# Changing a nanobody against an Acinetobacter addiction module antidote protein

The target is an addiction module antidote protein from Acinetobacter.

Target sequence: MNKFDESKYINDEDSLLDYLEAIFEEADNDQNIILSGLSEVSKSIGIKKISEKTQLDRTHLYRAIKEDSNPTLSTFLKILDSLDLSLRVTRK

Starting nanobody, numbered sequentially along the chain: QVQLVESGGGLVQAGGSLRLSCAASGFTFRIIFMAWYRQAPGKEREWVAAIRTSTGKTRYADSVKGRFTISRDNAKNTVYLQMNSLKPEDTAVYYCNVPAISPDKPIAGYWGQGTQVTVSA

Folding the sequences together gives this model.
Amino acid sequence: MNKFDESKYINDEDSLLDYLEAIFEEADNDQNIILSGLSEVSKSIGIKKISEKTQLDRTHLYRAIKEDSNPTLSTFLKILDSLDLSLRVTRK
Amino acid sequence: QVQLVESGGGLVQAGGSLRLSCAASGFTFRIIFMAWYRQAPGKEREWVAAIRTSTGKTRYADSVKGRFTISRDNAKNTVYLQMNSLKPEDTAVYYCNVPAISPDKPIAGYWGQGTQVTVSA
Repeated sequence: MNKFDESKYINDEDSLLDYLEAIFEEADNDQNIILSGLSEVSKSIGIKKISEKTQLDRTHLYRAIKEDSNPTLSTFLKILDSLDLSLRVTRK
Repeated sequence: QVQLVESGGGLVQAGGSLRLSCAASGFTFRIIFMAWYRQAPGKEREWVAAIRTSTGKTRYADSVKGRFTISRDNAKNTVYLQMNSLKPEDTAVYYCNVPAISPDKPIAGYWGQGTQVTVSA
């Protein structure tokens, strides 16, 4: 199976976040690619840790970051904040 | 179909050098990293090094910093791992790994078949 395996690909949180940054850069604003990357990194870091930092329950987090989801901007920003990430806008 | 083929493994004395190659073919979508992992007998597969295709930025596991260098041929989908000052502890099967982004699908990770590196004392 060729699924992403964050635990074997990336040894620490900083490298996981650099990987996520690269995904966002290459996603060309495709929501499903962005959410897929966020989902994979969040699984590696641990949904429990993110739930505690964001005060979102785990069921809400799973729903918010799965493929084909449409989380609120507020929920998306809370997850980024829990990862010590912020949005930046760059011109193409 | 996507294929990753590792080469360059072999038997080498401690203190020696080897250069691994990974040739990627069949990719019709963007590659975001090219990476090397290794797995020693009886141990879990561990990350060794990675190069980000958009920036060329490299990262290394602490155990190989200063001894291993990852590089990529910009004209080819080929990644290299130069391994210097090899130790018996570097003995493992080395795998190439490529996470990629598809326009129709979320992130997919691809693995090669691996190449054996054996470092004798």

All structures and binding outcomes here are computed predictions, with no experiment behind them.

## 1. F33R/G109N

The candidate F33R/G109N is a far better predicted binder than the starting nanobody, which has no reliable placement on the target. In CDR1, R33 forms a salt bridge with target D18 and rests against A22. In CDR3, N109 supplies a side chain where glycine had none, hydrogen bonding to and lying against target Y9. This comparison cannot divide the credit between the changes. The candidate becomes the reference, the design on which further changes are made.

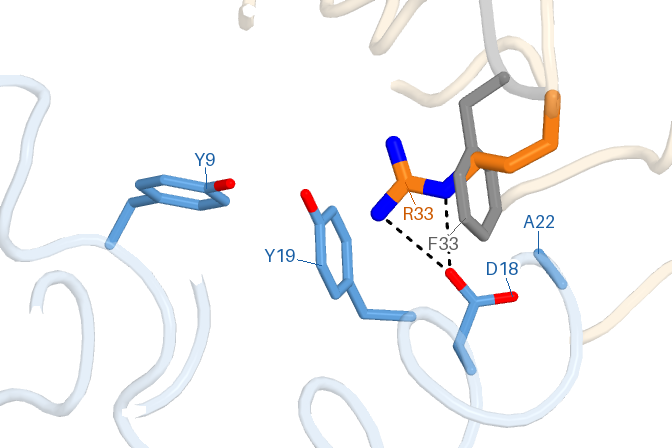
F33R near target Y9, D18, Y19 and A22, with the old side chain in gray, the new one in orange and target residues in blue. The close-ups each come from a single predicted structure, whose polar contacts are dashed; a bond that most other predictions lack is treated as absent in the text.

## 2. I32R

I32R, in CDR1, is predicted to diminish binding sharply. The reference's I32 sits against target A22, I23 and E26, whereas the arginine version finds no dependable binding position. Although a glutamate is nearby, the helical patch is partly hydrophobic and probably suits a compact nonpolar side chain. I32 stays.

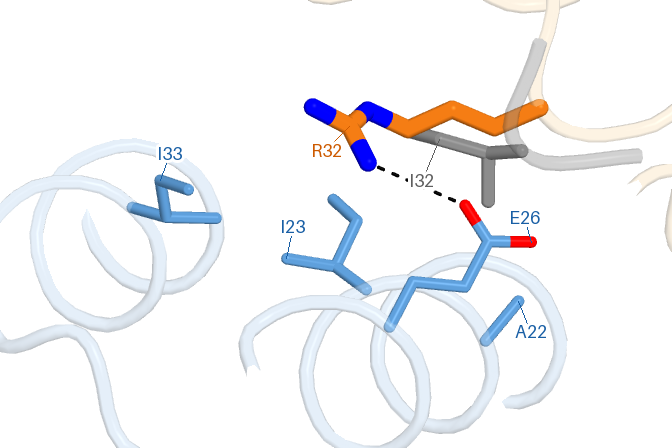
I32R beside target A22, I23, E26 and I33.

## 3. R33F

Reverting with R33F gives a much poorer predicted binder. Phenylalanine cannot reproduce the salt bridge to target D18, and the modelled complex becomes uncertain again. Since N109 is still present, this isolates the value of R33, which is retained.

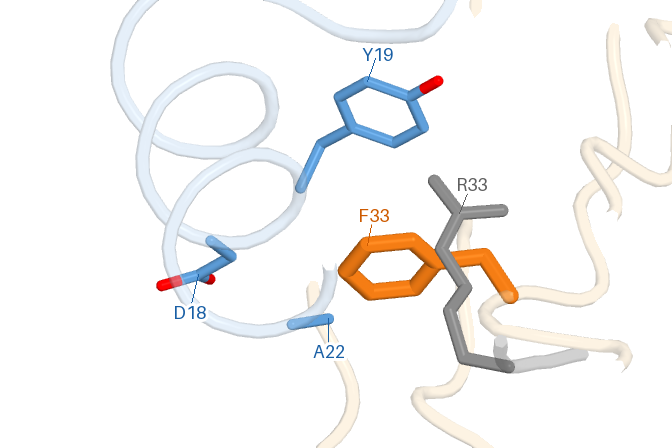
R33F with target D18, Y19 and A22.

## 4. R52K/T55G

Together, the CDR2 changes R52K/T55G are predicted to impair binding severely. In the reference, R52 forms salt bridges with target D18, E21 and E25, hydrogen bonds to the D18 backbone, and lies along E21 and A22. T55 only grazes E25. The candidate has no trustworthy docked arrangement and is dropped. R52's richer contacts make it the likelier cause, though glycine could also loosen the loop.

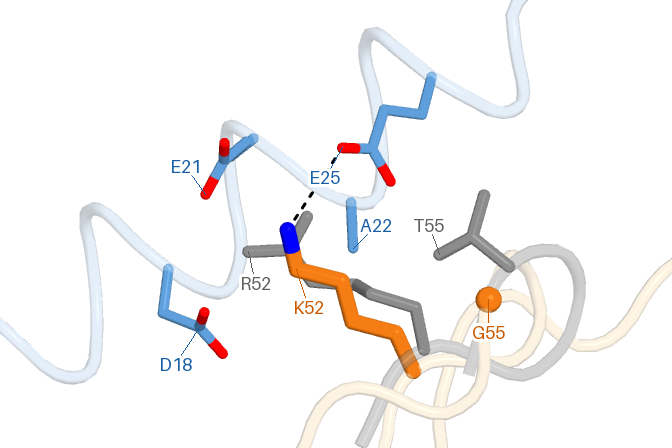
R52K/T55G near target D18, E21, A22 and E25.

## 5. R33S/N109I

R33S/N109I makes a poorer predicted binder. The short S33 gives up the salt bridge to target D18 and only brushes A22. I109 makes nonpolar contact with target Y9 and Y19, but cannot offer asparagine's hydrogen bond to Y9. The added packing apparently fails to repay the lost polar interactions, and the reference stands.

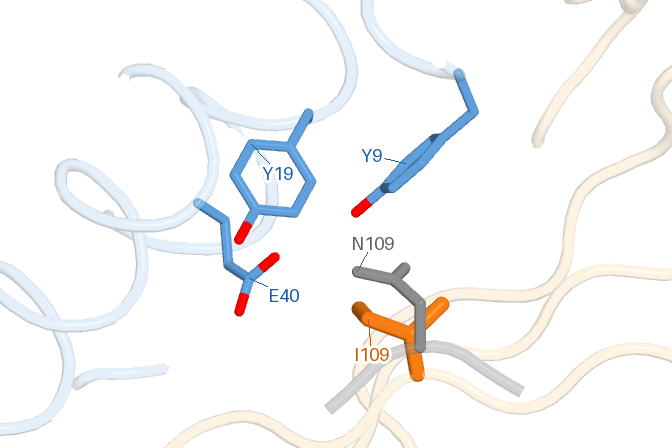
N109I among target Y9, Y19 and E40.

## 6. R52K

On its own, R52K is predicted to impair binding greatly. The nanobody again lacks a reliable placement, so T55G is not needed to explain candidate 4. Lysine preserves the positive charge, but its amine probably cannot span target D18, E21 and E25 as arginine's broad guanidinium group does. R52 is kept.

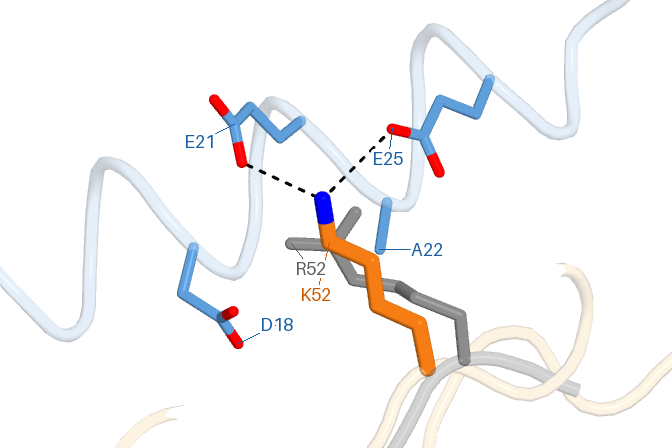
R52K facing target D18, E21, A22 and E25.

## 7. I32K

With I32K, the nanobody is a far poorer predicted binder. As with arginine, no convincing complex emerges to replace the one in which I32 nestles against target A22, I23 and E26. Both results suggest that a long, charged side chain is unwelcome here, despite the acidic surroundings. The change is discarded.

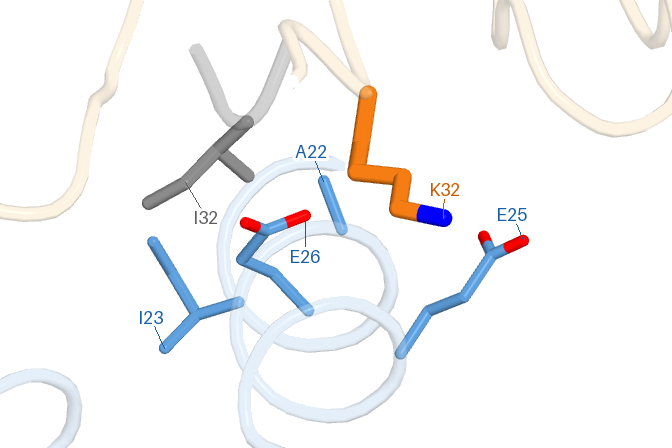
I32K next to target A22, I23, E25 and E26.

## 8. P106R/I107V

The CDR3 pair P106R/I107V is predicted to boost binding. P106 only skims target S36, while R106 reaches target E67 and forms a salt bridge. V107 preserves isoleucine's packing against target I23 and S36 and its backbone hydrogen bond to S36, and adds contact with G37. Nearby, nanobody K105 gains a salt bridge to target D30 and packs against D30 and I33. The smaller valine may let the loop settle closer, although either change could contribute. This candidate is the new reference.

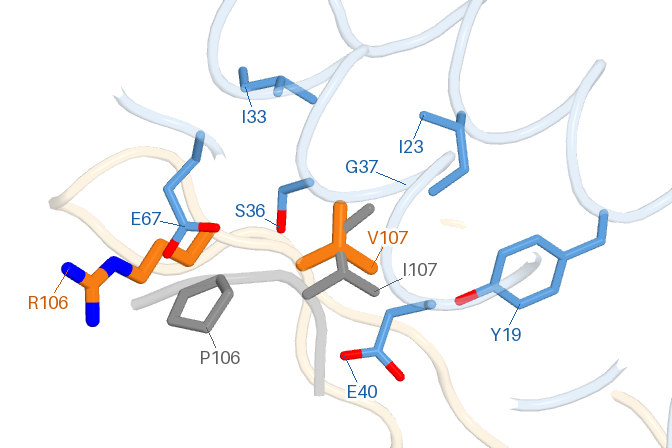
P106R/I107V with target Y19, I23, I33, S36, G37, E40 and E67.

## 9. K57R/V107Q

K57R/V107Q is predicted to diminish binding substantially. In CDR2, R57 makes the same salt bridge to target E21 as lysine. Q107 keeps the I23 contact and the backbone bond to S36, but trades packing on S36 and G37 for a hydrogen bond to target Y19. Nanobody N109 loses its hydrogen bonds to target Y9, Y19 and E40, though it gains packing on Y9. Glutamine may be disturbing its neighbor's network. Neither change is kept.

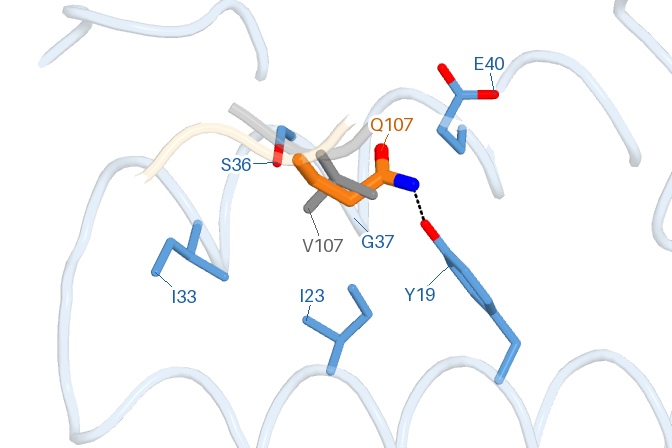
V107Q near target Y19, I23, I33, S36, G37 and E40.

## 10. R106V

R106V leaves predicted binding essentially unchanged. The salt bridge to target E67 disappears, V106 hardly meets S36, and nanobody R52 loses its hydrogen bond to the target D18 backbone. The E67 bridge therefore looks dispensable, which suggests that candidate 8 owes its gain to I107V or to removing proline. The reference keeps R106.

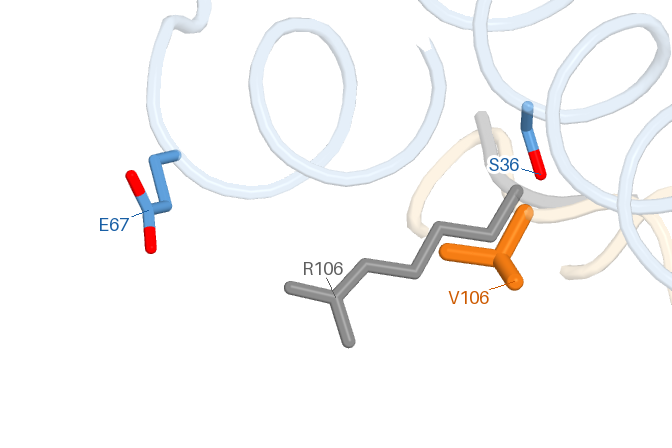
R106V with target S36 and E67.

## 11. R33Y/N109W

The aromatic pair R33Y/N109W yields a poorer predicted binder. Y33 touches target D18 and Y19, but a hydrogen bond replaces the D18 salt bridge. W109 exchanges asparagine's hydrogen bonds for packing against target I10, L16, Y19 and E40.

The nanobody also shifts. Its Y37 moves from target Y9 to I10, its W47 moves from D14 to D12, and its I32 meets Y19, while its K57 loses the bridge to E21. The bulky rings may force a less suitable fit, and the candidate is set aside.

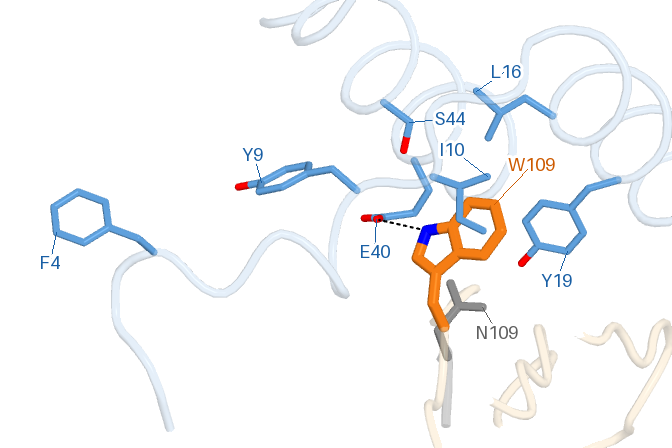
N109W amid target F4, Y9, I10, L16, Y19, E40 and S44.

## 12. R33H/N109G

R33H/N109G is predicted to impair binding. Histidine, shorter than arginine and mostly uncharged, makes only glancing contact with target D18, Y19 and A22. G109 has no lasting contact, giving up the hydrogen bonds to target Y9, Y19 and E40. Backbone hydrogen bonds also vanish between nanobody R45 and target N11, and between nanobody R52 and target D18. Nanobody D62 no longer sits near the like-charged target D14, but that relief is apparently insufficient. R33 and N109 remain.

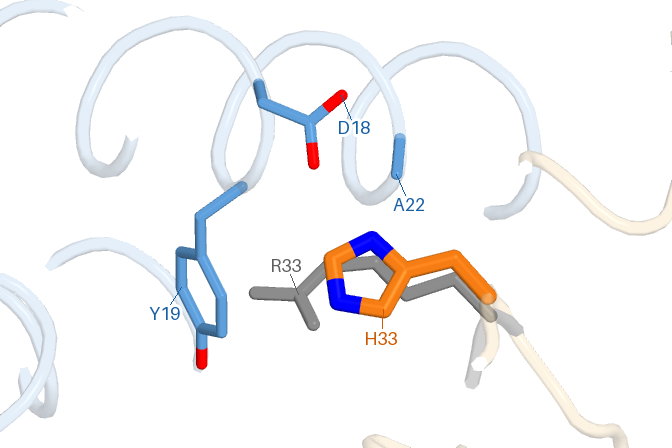
R33H beside target D18, Y19 and A22.

## 13. R52L/N109W

Combining R52L/N109W produces a poorer predicted binder. L52 merely leans on target D18, without arginine's salt bridges. W109 hydrogen bonds to target Y19 and packs against Y19 and E40, but lacks the bonds to Y9 and E40. In the framework, Y37 and R45 lose their respective contacts with target Y9 and N11.

Lost polar interactions plausibly explain the decline. The contacts do not explain why it is milder than with R52K, which was tried on an earlier reference. Both changes are dropped.

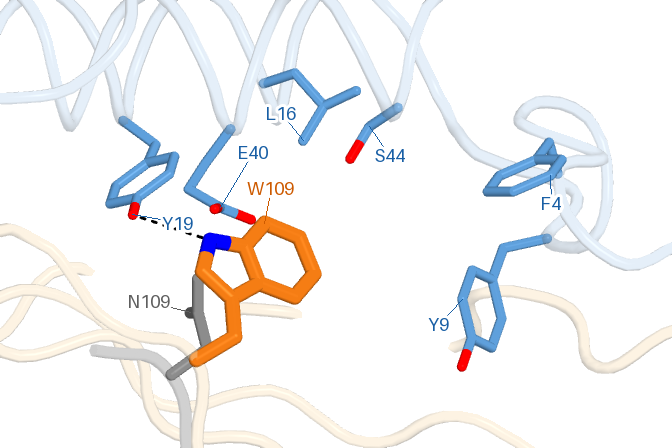
N109W surrounded by target F4, Y9, L16, Y19, E40 and S44.

## 14. I101W/V107L

In CDR3, I101W/V107L is predicted to diminish binding heavily. W101 retains isoleucine's contact with target I33 but loses E26. L107 still meets target I23 and S36, yet loses G37 and the backbone hydrogen bond to S36. Nanobody K105 stops packing against target D30 and I33, and nanobody R52 loses its bond to the D18 backbone. Larger side chains may prop the loop away from the helix, though their separate effects are unknown. The reference holds.

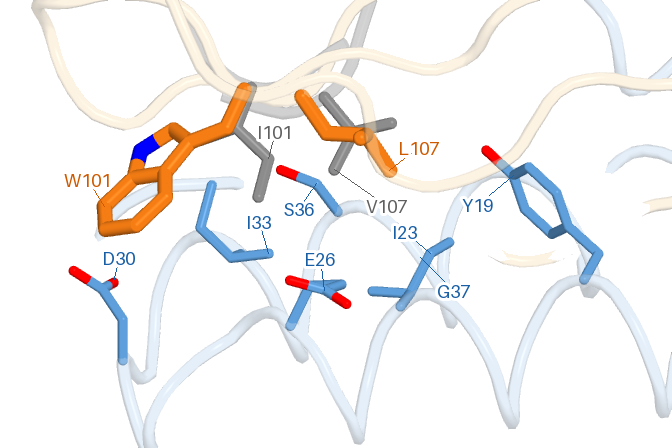
I101W/V107L near target Y19, I23, E26, D30, I33, S36 and G37.

## 15. P99V

P99V, also in CDR3, is predicted to improve binding. Valine packs against target Y19 just as proline does, while nanobody K57 loses its bridge to target E21 and nanobody I101 loses contact with E26. These contacts do not account for the gain. Removing proline's backbone constraint might let the loop sit more comfortably. The candidate becomes the reference.

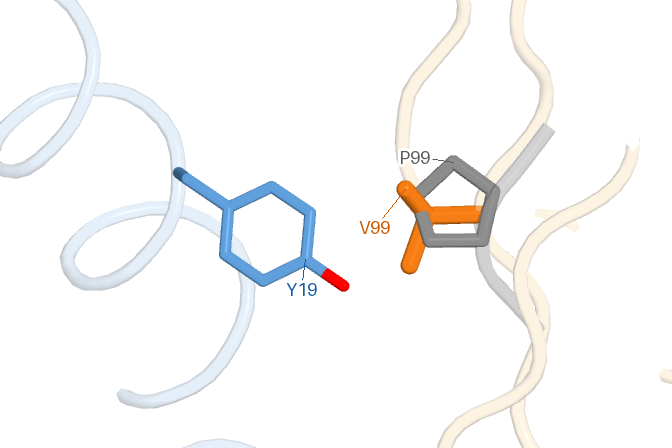
P99V against target Y19.

## 16. S54R/A108E

S54R/A108E is about as good a predicted binder as the reference. In CDR2, R54 replaces serine's hydrogen bond to target E26 with a salt bridge and packing. Position 108, in CDR3, has no persistent target contact as either alanine or glutamate. The new bridge may be worth little more than the bond it replaces, or the changes may offset each other. Neither is carried forward.

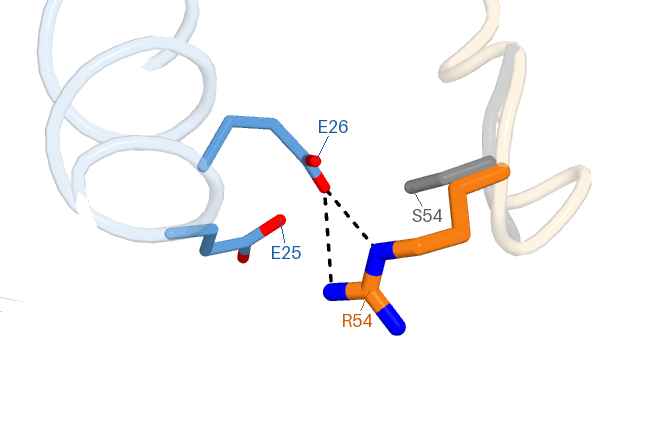
S54R near target E25 and E26.

## 17. R59K/V107E

R59K/V107E is a far poorer predicted binder. In CDR2, K59 still touches target D18 but loses arginine's salt bridge to E21. E107 keeps its backbone bond to target S36 and gains hydrogen bonds to Y9 and Y19, but gives up packing on G37 and E40 and brings a negative charge close to E40. Nanobody N109 loses its hold on target Y19, while nanobody K105 gains a backbone hydrogen bond with target I33. Charge repulsion and the missing bridge probably outweigh the new bonds, and the candidate is not kept.

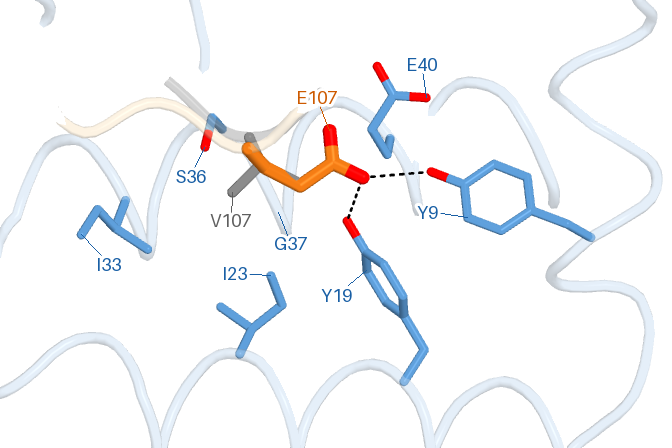
V107E among target Y9, Y19, I23, I33, S36, G37 and E40.

## What this target wants from a binder

The best design is candidate 15, which carries F33R/P99V/P106R/I107V/G109N. It is a far better predicted binder than the starting nanobody, with a confidently modelled interface.

Final sequence: QVQLVESGGGLVQAGGSLRLSCAASGFTFRIIRMAWYRQAPGKEREWVAAIRTSTGKTRYADSVKGRFTISRDNAKNTVYLQMNSLKPEDTAVYYCNVVAISPDKRVANYWGQGTQVTVSA

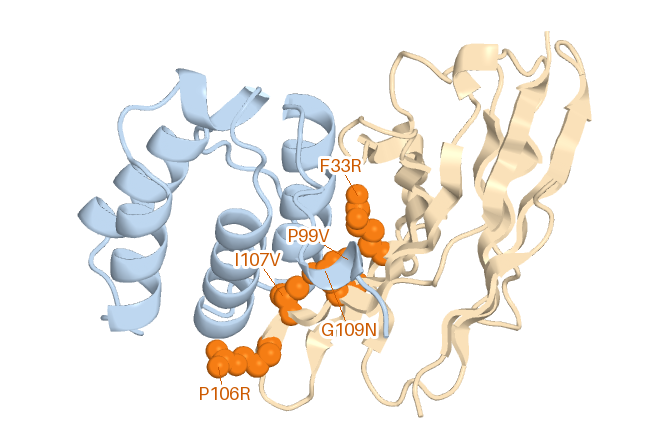
The final complex, with the target in pale blue, the nanobody in pale orange and side chains that differ from the start as orange spheres.

The predictions favor arginines facing the target's acidic helix. Nanobody R33 pairs with target D18, and nanobody R52 spans D18, E21 and E25, a role lysine fails to fill. Nanobody R30, K57, R59 and K105 add salt bridges to target E26, E25, E21 and D30, respectively, though their individual value is not established.

Compact hydrophobic side chains are favored alongside these charges: nanobody I32 against target I23 and E26, V99 against Y19, I101 against I33, and V107 against I23, S36, G37 and E40. Position 109 appears to suit a small polar amide that hydrogen bonds to target Y9 and Y19, although it is never changed alone. The framework completes the interface, with Y37, R45, Y95 and W111 covering target F4 and Y9, and W47 lying on D14, S15 and D18.

The predictions argue against positive charge at nanobody position 32 and against replacing R33 or R52. Candidates with a longer or polar side chain at 107, or a hydrophobic one at 109, also fare worse, always alongside another change. Extra salt bridges from 54 or 106 show no clear predicted benefit, so preserving the central arginines and the close fit of CDR3 appears to matter more than adding charge at the edges.